Biochemist: The target is HPr from Clostridia, a phosphocarrier protein of bacterial sugar uptake. Its sequence is: MKSIIYKVTTPNGIHARPASLLVREINKFKCKSVIKKGEKTVNAKEILAIMSLGIKQGDTITITFYGEDEKEASAAVEKFLKNASASDHIN

The starting design is a 93-residue minibinder: GKKVRPLSKSQTALNNEFALTFGMALDAAGEEAPLAELDKLFMVVAYAMAGRTMSFREIASKLADFGDKYVNLPKLSDDDKRRIRRLIKRLRQ

Computed backbone of the complex, before any changes:
Amino acid sequence: MKSIIYKVTTPNGIHARPASLLVREINKFKCKSVIKKGEKTVNAKEILAIMSLGIKQGDTITITFYGEDEKEASAAVEKFLKNASASDHIN
Amino acid sequence: GKKVRPLSKSQTALNNEFALTFGMALDAAGEEAPLAELDKLFMVVAYAMAGRTMSFREIASKLADFGDKYVNLPKLSDDDKRRIRRLIKRLRQ
């Protein structure tokens, strides 16, 4: 399994737009994924589950990947999160 | 407090599919005001699903009502309109 720890930088936390973009990125991969905030863990492929965590700017979350493409998924999602403010600037 | 019955896997999948499909469609169309309204609705629904404070029928009705209000926005693609209409129909079943 592979895990990334991320401190959220988006001004309004992970609301509908960033949540949908994050789920789309995670869904590119076959591995299972979960997001943890504090004691709560949810399926990272379920947008409404992610939103139920109430993630705000400055919160720290852990995203964990389990499966054959877990290395590729963790690398891609970590890169995506670092570029969250510019996620669509290149097509 | 009295908790409702847990949603089935298919009910959960339907609610999440609607949310993701419509959220992406409104964002792609640049419909900022409908997307902001959707965000508020999704927070209500997300907490209700996690806390089991609303039945599937209540959640599905709220999602479908939002769908009916905005599915005909002219900036939505024909493919997105078709997918969203199908999801609304499934939510109302």

Where does it sit?

Structural biologist: Two binder helices cover a mostly helical site on HPr, including H15, A16, R17, S20 and R24 and the hydrophobic I47, L48 and M51. All structures and binding outcomes here are computed from modelled interfaces, not measured.

Biochemist: Call the best design so far the baseline. A46K replaces an alanine on binder helix 2 that rests against target L48, M51 and S52. How does it rank?

Structural biologist: The baseline is predicted to bind far more strongly. The variant cannot be placed reliably, perhaps because a long, charged lysine fits poorly in that snug spot.

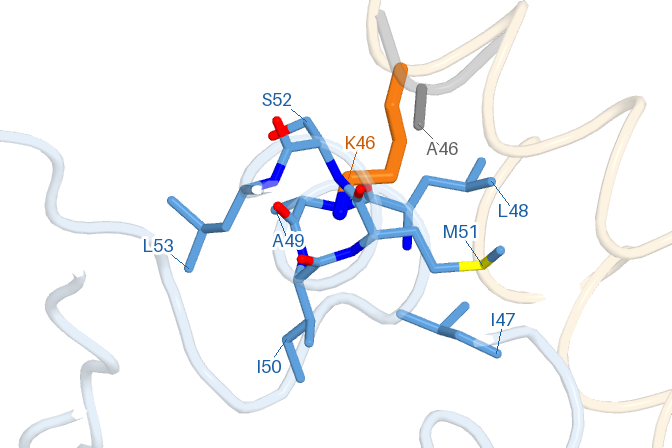
A46K laid onto the baseline's pose near target I47 through L53, with the old side chain gray, the new one orange and target residues blue. Only one of the repeated predictions is pictured each time, with dashes for its possible hydrogen bonds; a bond that most other predictions lack is treated as absent in the text.

Biochemist: Is T12H an improvement? This helix 1 threonine only grazes target E46.

Structural biologist: No, a large predicted step backward. Histidine also grazes E46, while binder L20 loses target I47. That hardly explains so large a drop.

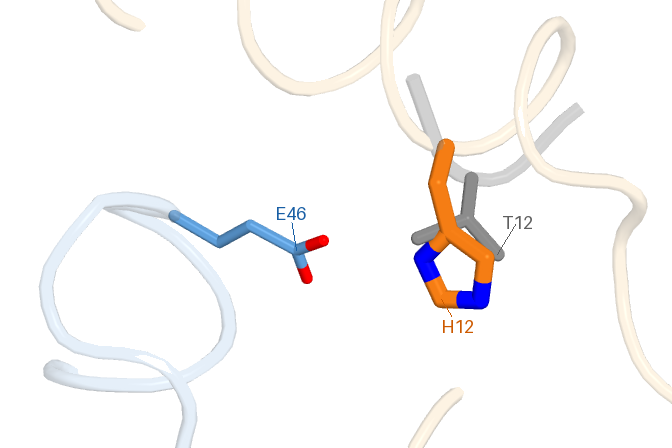
T12H beside target E46.

Biochemist: On helix 2, F42 touches target L48 and M51, and binder M43 touches M51. How does F42V with M43L compare?

Structural biologist: It is expected to bind worse. Leucine keeps M51, but valine shifts to target I47. Binder A19 and L20 lose packing, although D27 gains a salt bridge to target R24. Valine may be too short, but the mutations' effects cannot be separated.

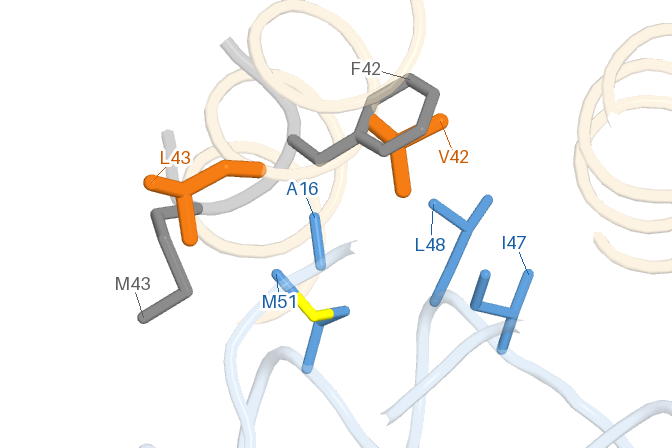
F42V and M43L with target A16, I47, L48 and M51.

Biochemist: Rank F42L alone, replacing that same ring against target L48 and M51.

Structural biologist: The variant is predicted to be far stronger and becomes the baseline. Leucine keeps both partners, so it probably fits between them better than the ring while retaining reach that valine lacks.

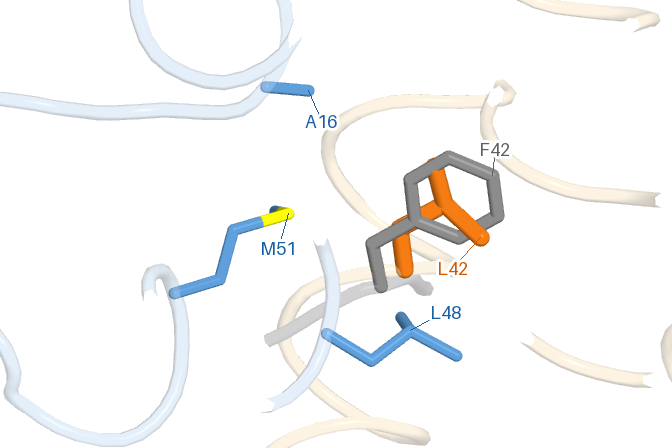
F42L with target A16, L48 and M51.

Biochemist: Does E32D with Y47L help? On helix 2, E32 forms a salt bridge with target R17, and Y47 leans on target S52.

Structural biologist: No, the predictions are roughly equal, so the baseline stays. The shorter aspartate loses the bridge and leucine only brushes S52, suggesting neither original contact is essential.

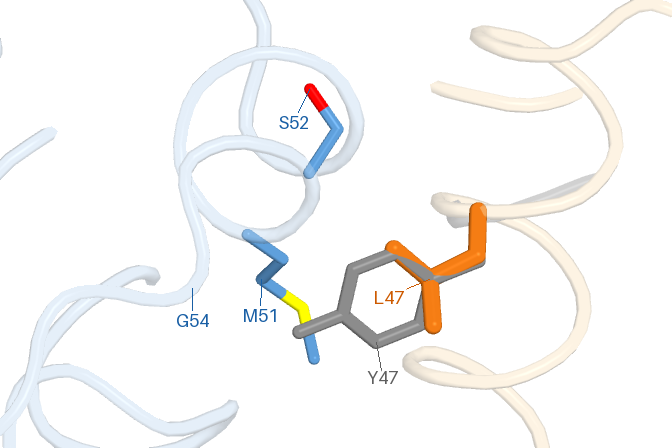
Y47L with target M51, S52 and G54.

Biochemist: Binder M43 meets target M51, and its neighbour V45 meets target L48. What follows from M43V with V45M?

Structural biologist: Much worse predicted binding. The new valine scarcely reaches M51, the methionine finds no stable partner, and binder A19 loses L48. Looser packing around L48 may be responsible, though neither mutation is isolated.

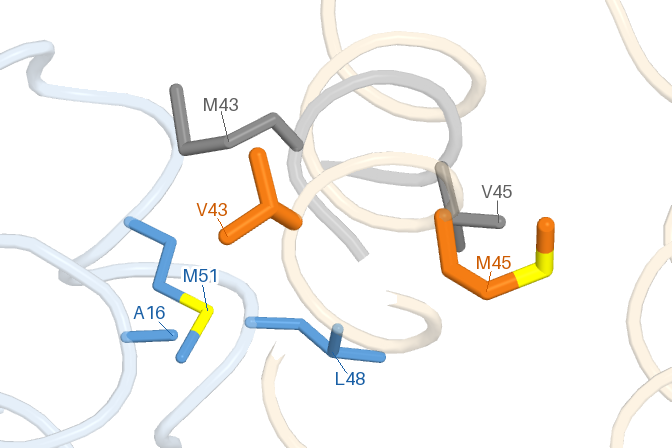
M43V and V45M with target A16, L48 and M51.

Biochemist: L20A trims a helix 1 leucine lying against target S20 and V23. Which design is stronger?

Structural biologist: The baseline, by prediction. Alanine only skims target S20 and I47, and is probably too small to cover this surface.

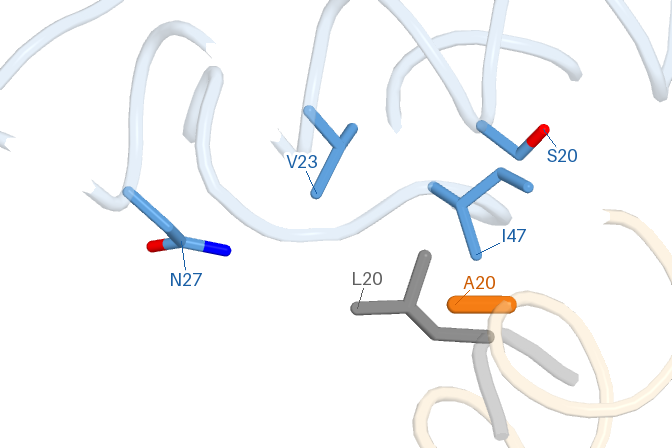
L20A with target S20, V23, N27 and I47.

Biochemist: Is M43D, at the methionine touching target M51, an improvement?

Structural biologist: No, a predicted step backward. Aspartate makes little contact with M51, and its charge is probably unwelcome beside that nonpolar side chain.

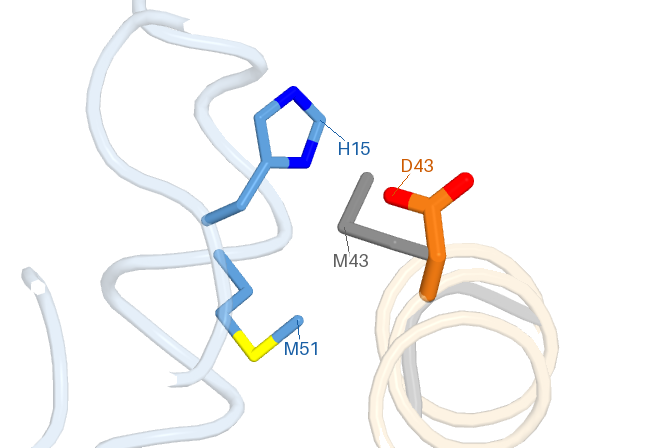
M43D with target H15 and M51.

Biochemist: How does N15A with M43T compare? N15, on helix 1, grazes target L48, while M43 rests on target M51.

Structural biologist: It is modelled to bind better, and both mutations join the baseline. Alanine still grazes L48 and threonine only brushes M51, so the contacts don't explain the gain, and neither mutation can take sole credit. Close packing at binder position 43 seems dispensable.

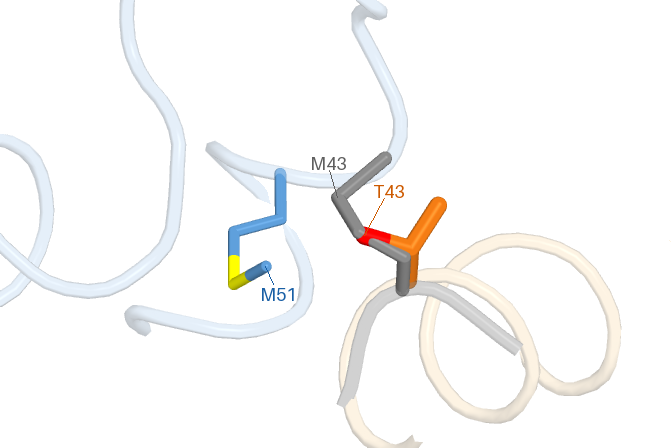
M43T beside target M51.

Biochemist: Rank D39I. This helix 2 aspartate sits against target H15 and A16 and hydrogen-bonds to the A16 backbone.

Structural biologist: The baseline is predicted to be far stronger. Isoleucine touches only A16, and binder D27 and L35 stop packing against target R17. The likely cost is the hydrogen bond, which a hydrocarbon side chain cannot accept.

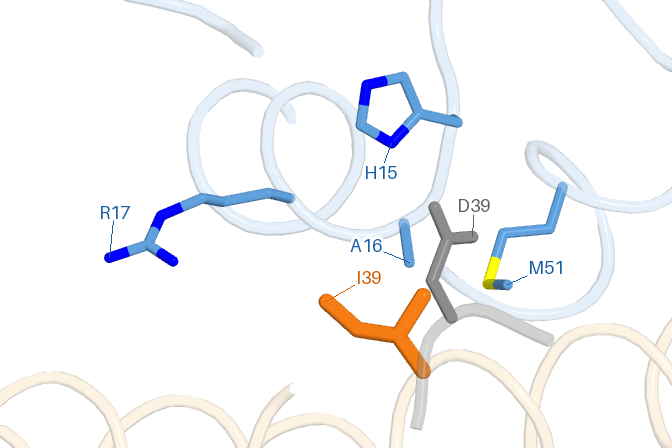
D39I with target H15, A16, R17 and M51.

Biochemist: Does M24G with L35A improve things? M24 on helix 1 contacts target R24, and L35 on helix 2 contacts target R17.

Structural biologist: No, computed binding is roughly equal, and neither is kept. Both contacts largely vanish, but binder L20 gains a backbone hydrogen bond to target R24 and packing against I47, which may compensate.

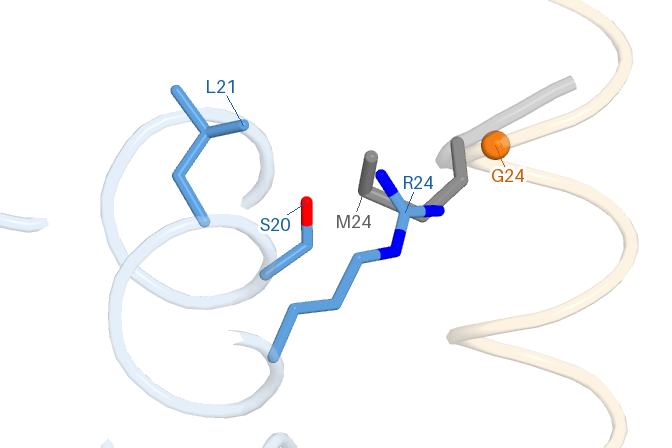
M24G with target S20, L21 and R24.

Biochemist: How does M24R compare, changing that same methionine against target R24?

Structural biologist: It is expected to bind comparably, so methionine stays. The new arginine still lies against the target's, and binder L20 picks up target I47. Exposure to solvent may make the like charges tolerable.

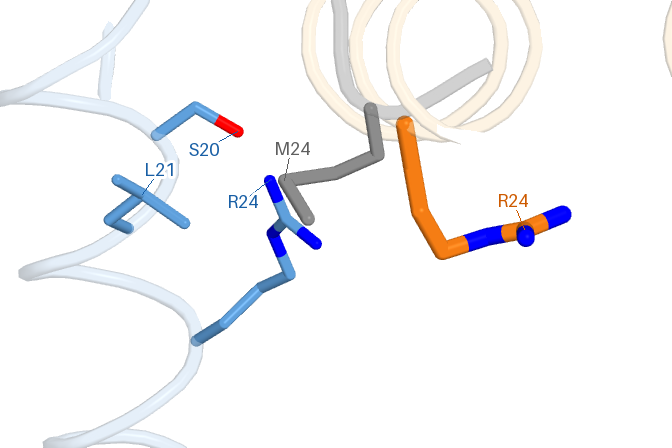
M24R with target S20, L21 and R24.

Biochemist: G23 on binder helix 1 has no lasting contact with HPr. Where does G23V rank?

Structural biologist: The variant appears stronger in the predictions and becomes the baseline. Valine nestles against target A16 and S20; binder L20 gains target I47, while binder L35 loses target R17. Valine plausibly fills a gap that glycine leaves empty.

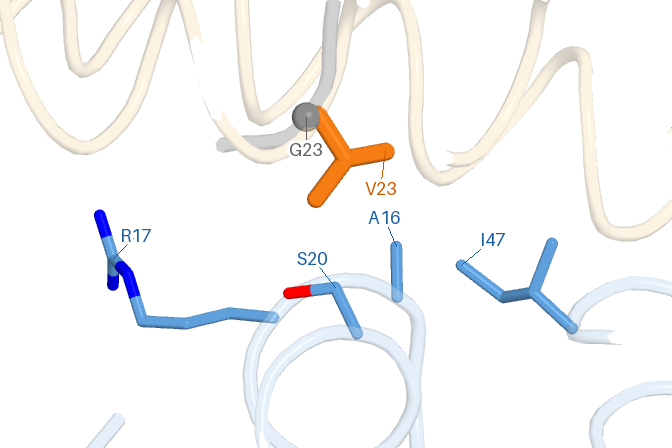
G23V with target A16, R17, S20 and I47.

Biochemist: Is N72D an improvement? It changes a binder loop residue with no regular target partner.

Structural biologist: No, it is predicted to be about equal and is not kept. Aspartate finds no partner either, apparently being too distant to matter.

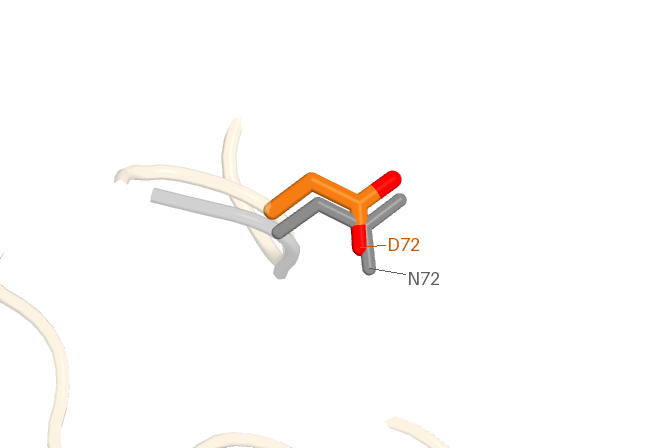
N72D, with no target residue close enough to draw.

Biochemist: T21 on helix 1 and G51 on helix 2 also lack stable target contacts. How does T21F with G51A compare?

Structural biologist: Modelled binding is comparable, and the baseline stands. Neither new side chain engages HPr, so the extra bulk probably covers nothing useful.

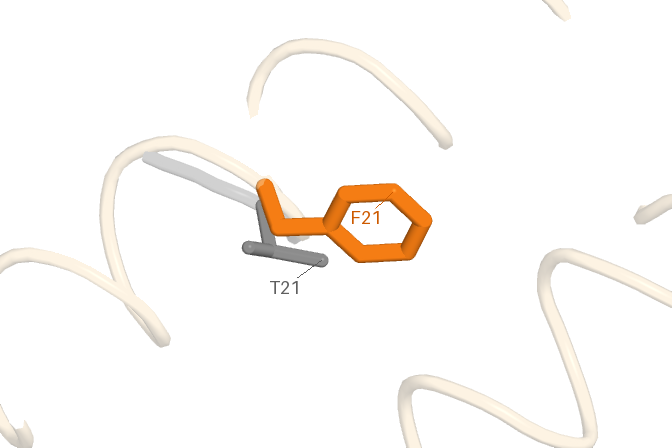
T21F, with no target residue within drawing range.

Biochemist: Rank A46K on the current baseline, where the alanine still meets target L48, M51 and S52.

Structural biologist: The baseline is predicted to bind more strongly. Lysine keeps M51 and S52 and hydrogen-bonds to the M51 backbone, and binder L35 regains target R17. However, lysine loses L48, again suggesting that a compact residue fits better.

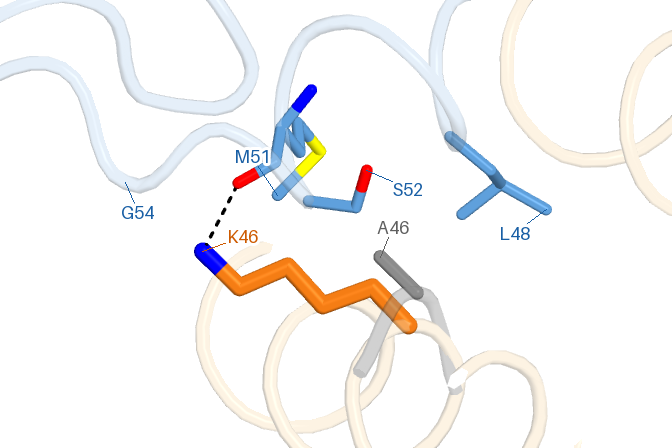
A46K with target L48, M51, S52 and G54.

Biochemist: Does M24Q improve on the methionine lying against target R24?

Structural biologist: No, the two are predicted to be roughly equal. Glutamine trades that packing for a hydrogen bond to the backbone of target S20, seemingly an even exchange.

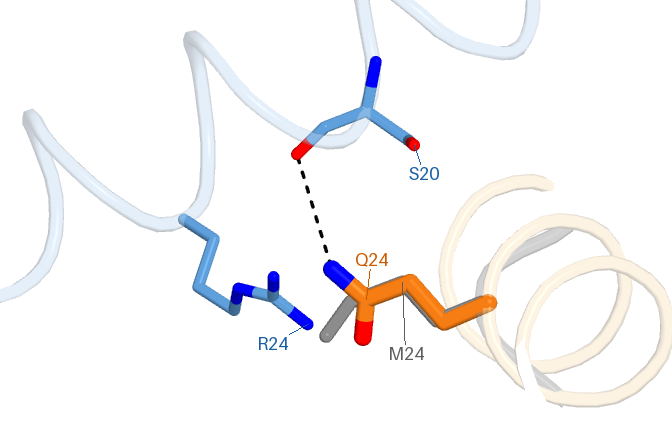
M24Q with target S20 and R24.

Biochemist: Which design is best overall?

Structural biologist: The one carrying N15A, G23V, F42L and M43T. Its interface is confidently modelled, and it is predicted to bind far better than the start: GKKVRPLSKSQTALANEFALTFVMALDAAGEEAPLAELDKLLTVVAYAMAGRTMSFREIASKLADFGDKYVNLPKLSDDDKRRIRRLIKRLRQ

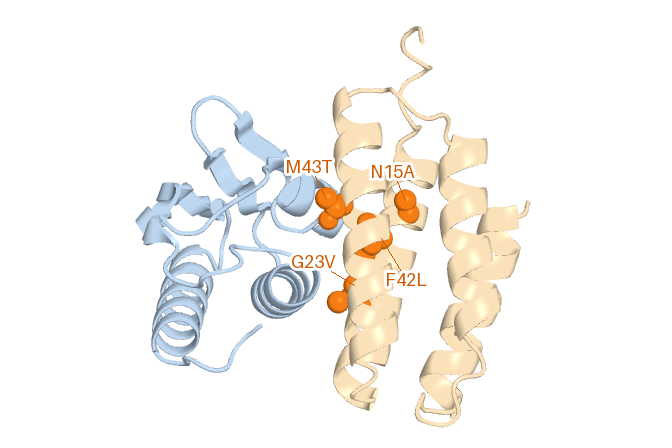
The final complex, with the target pale blue, the binder pale orange and side chains that differ from the start as orange spheres.

Biochemist: What does this target want from a binder?

Structural biologist: The predictions favor well-fitted nonpolar side chains around target L48 and M51: leucine at binder position 42 and a small alanine at 46, with binder A19, V45 and M49 also enclosing L48. Around target S20, they favor the binder's L20 and V23.

Among polar binder residues, they favor D39, which hydrogen-bonds to target H15 and the A16 backbone. Binder N16 bonds to the backbone of target I47 and L48, and binder D27 pairs with target R17, though no mutation tests either. Binder position 24 accepts varied chemistry, and 43 can be threonine, at least alongside N15A.

In the binder, the predictions argue against lysine at 46, aspartate at 43, isoleucine at 39, histidine at 12 and alanine at 20, as well as the pairs F42V with M43L and M43V with V45M.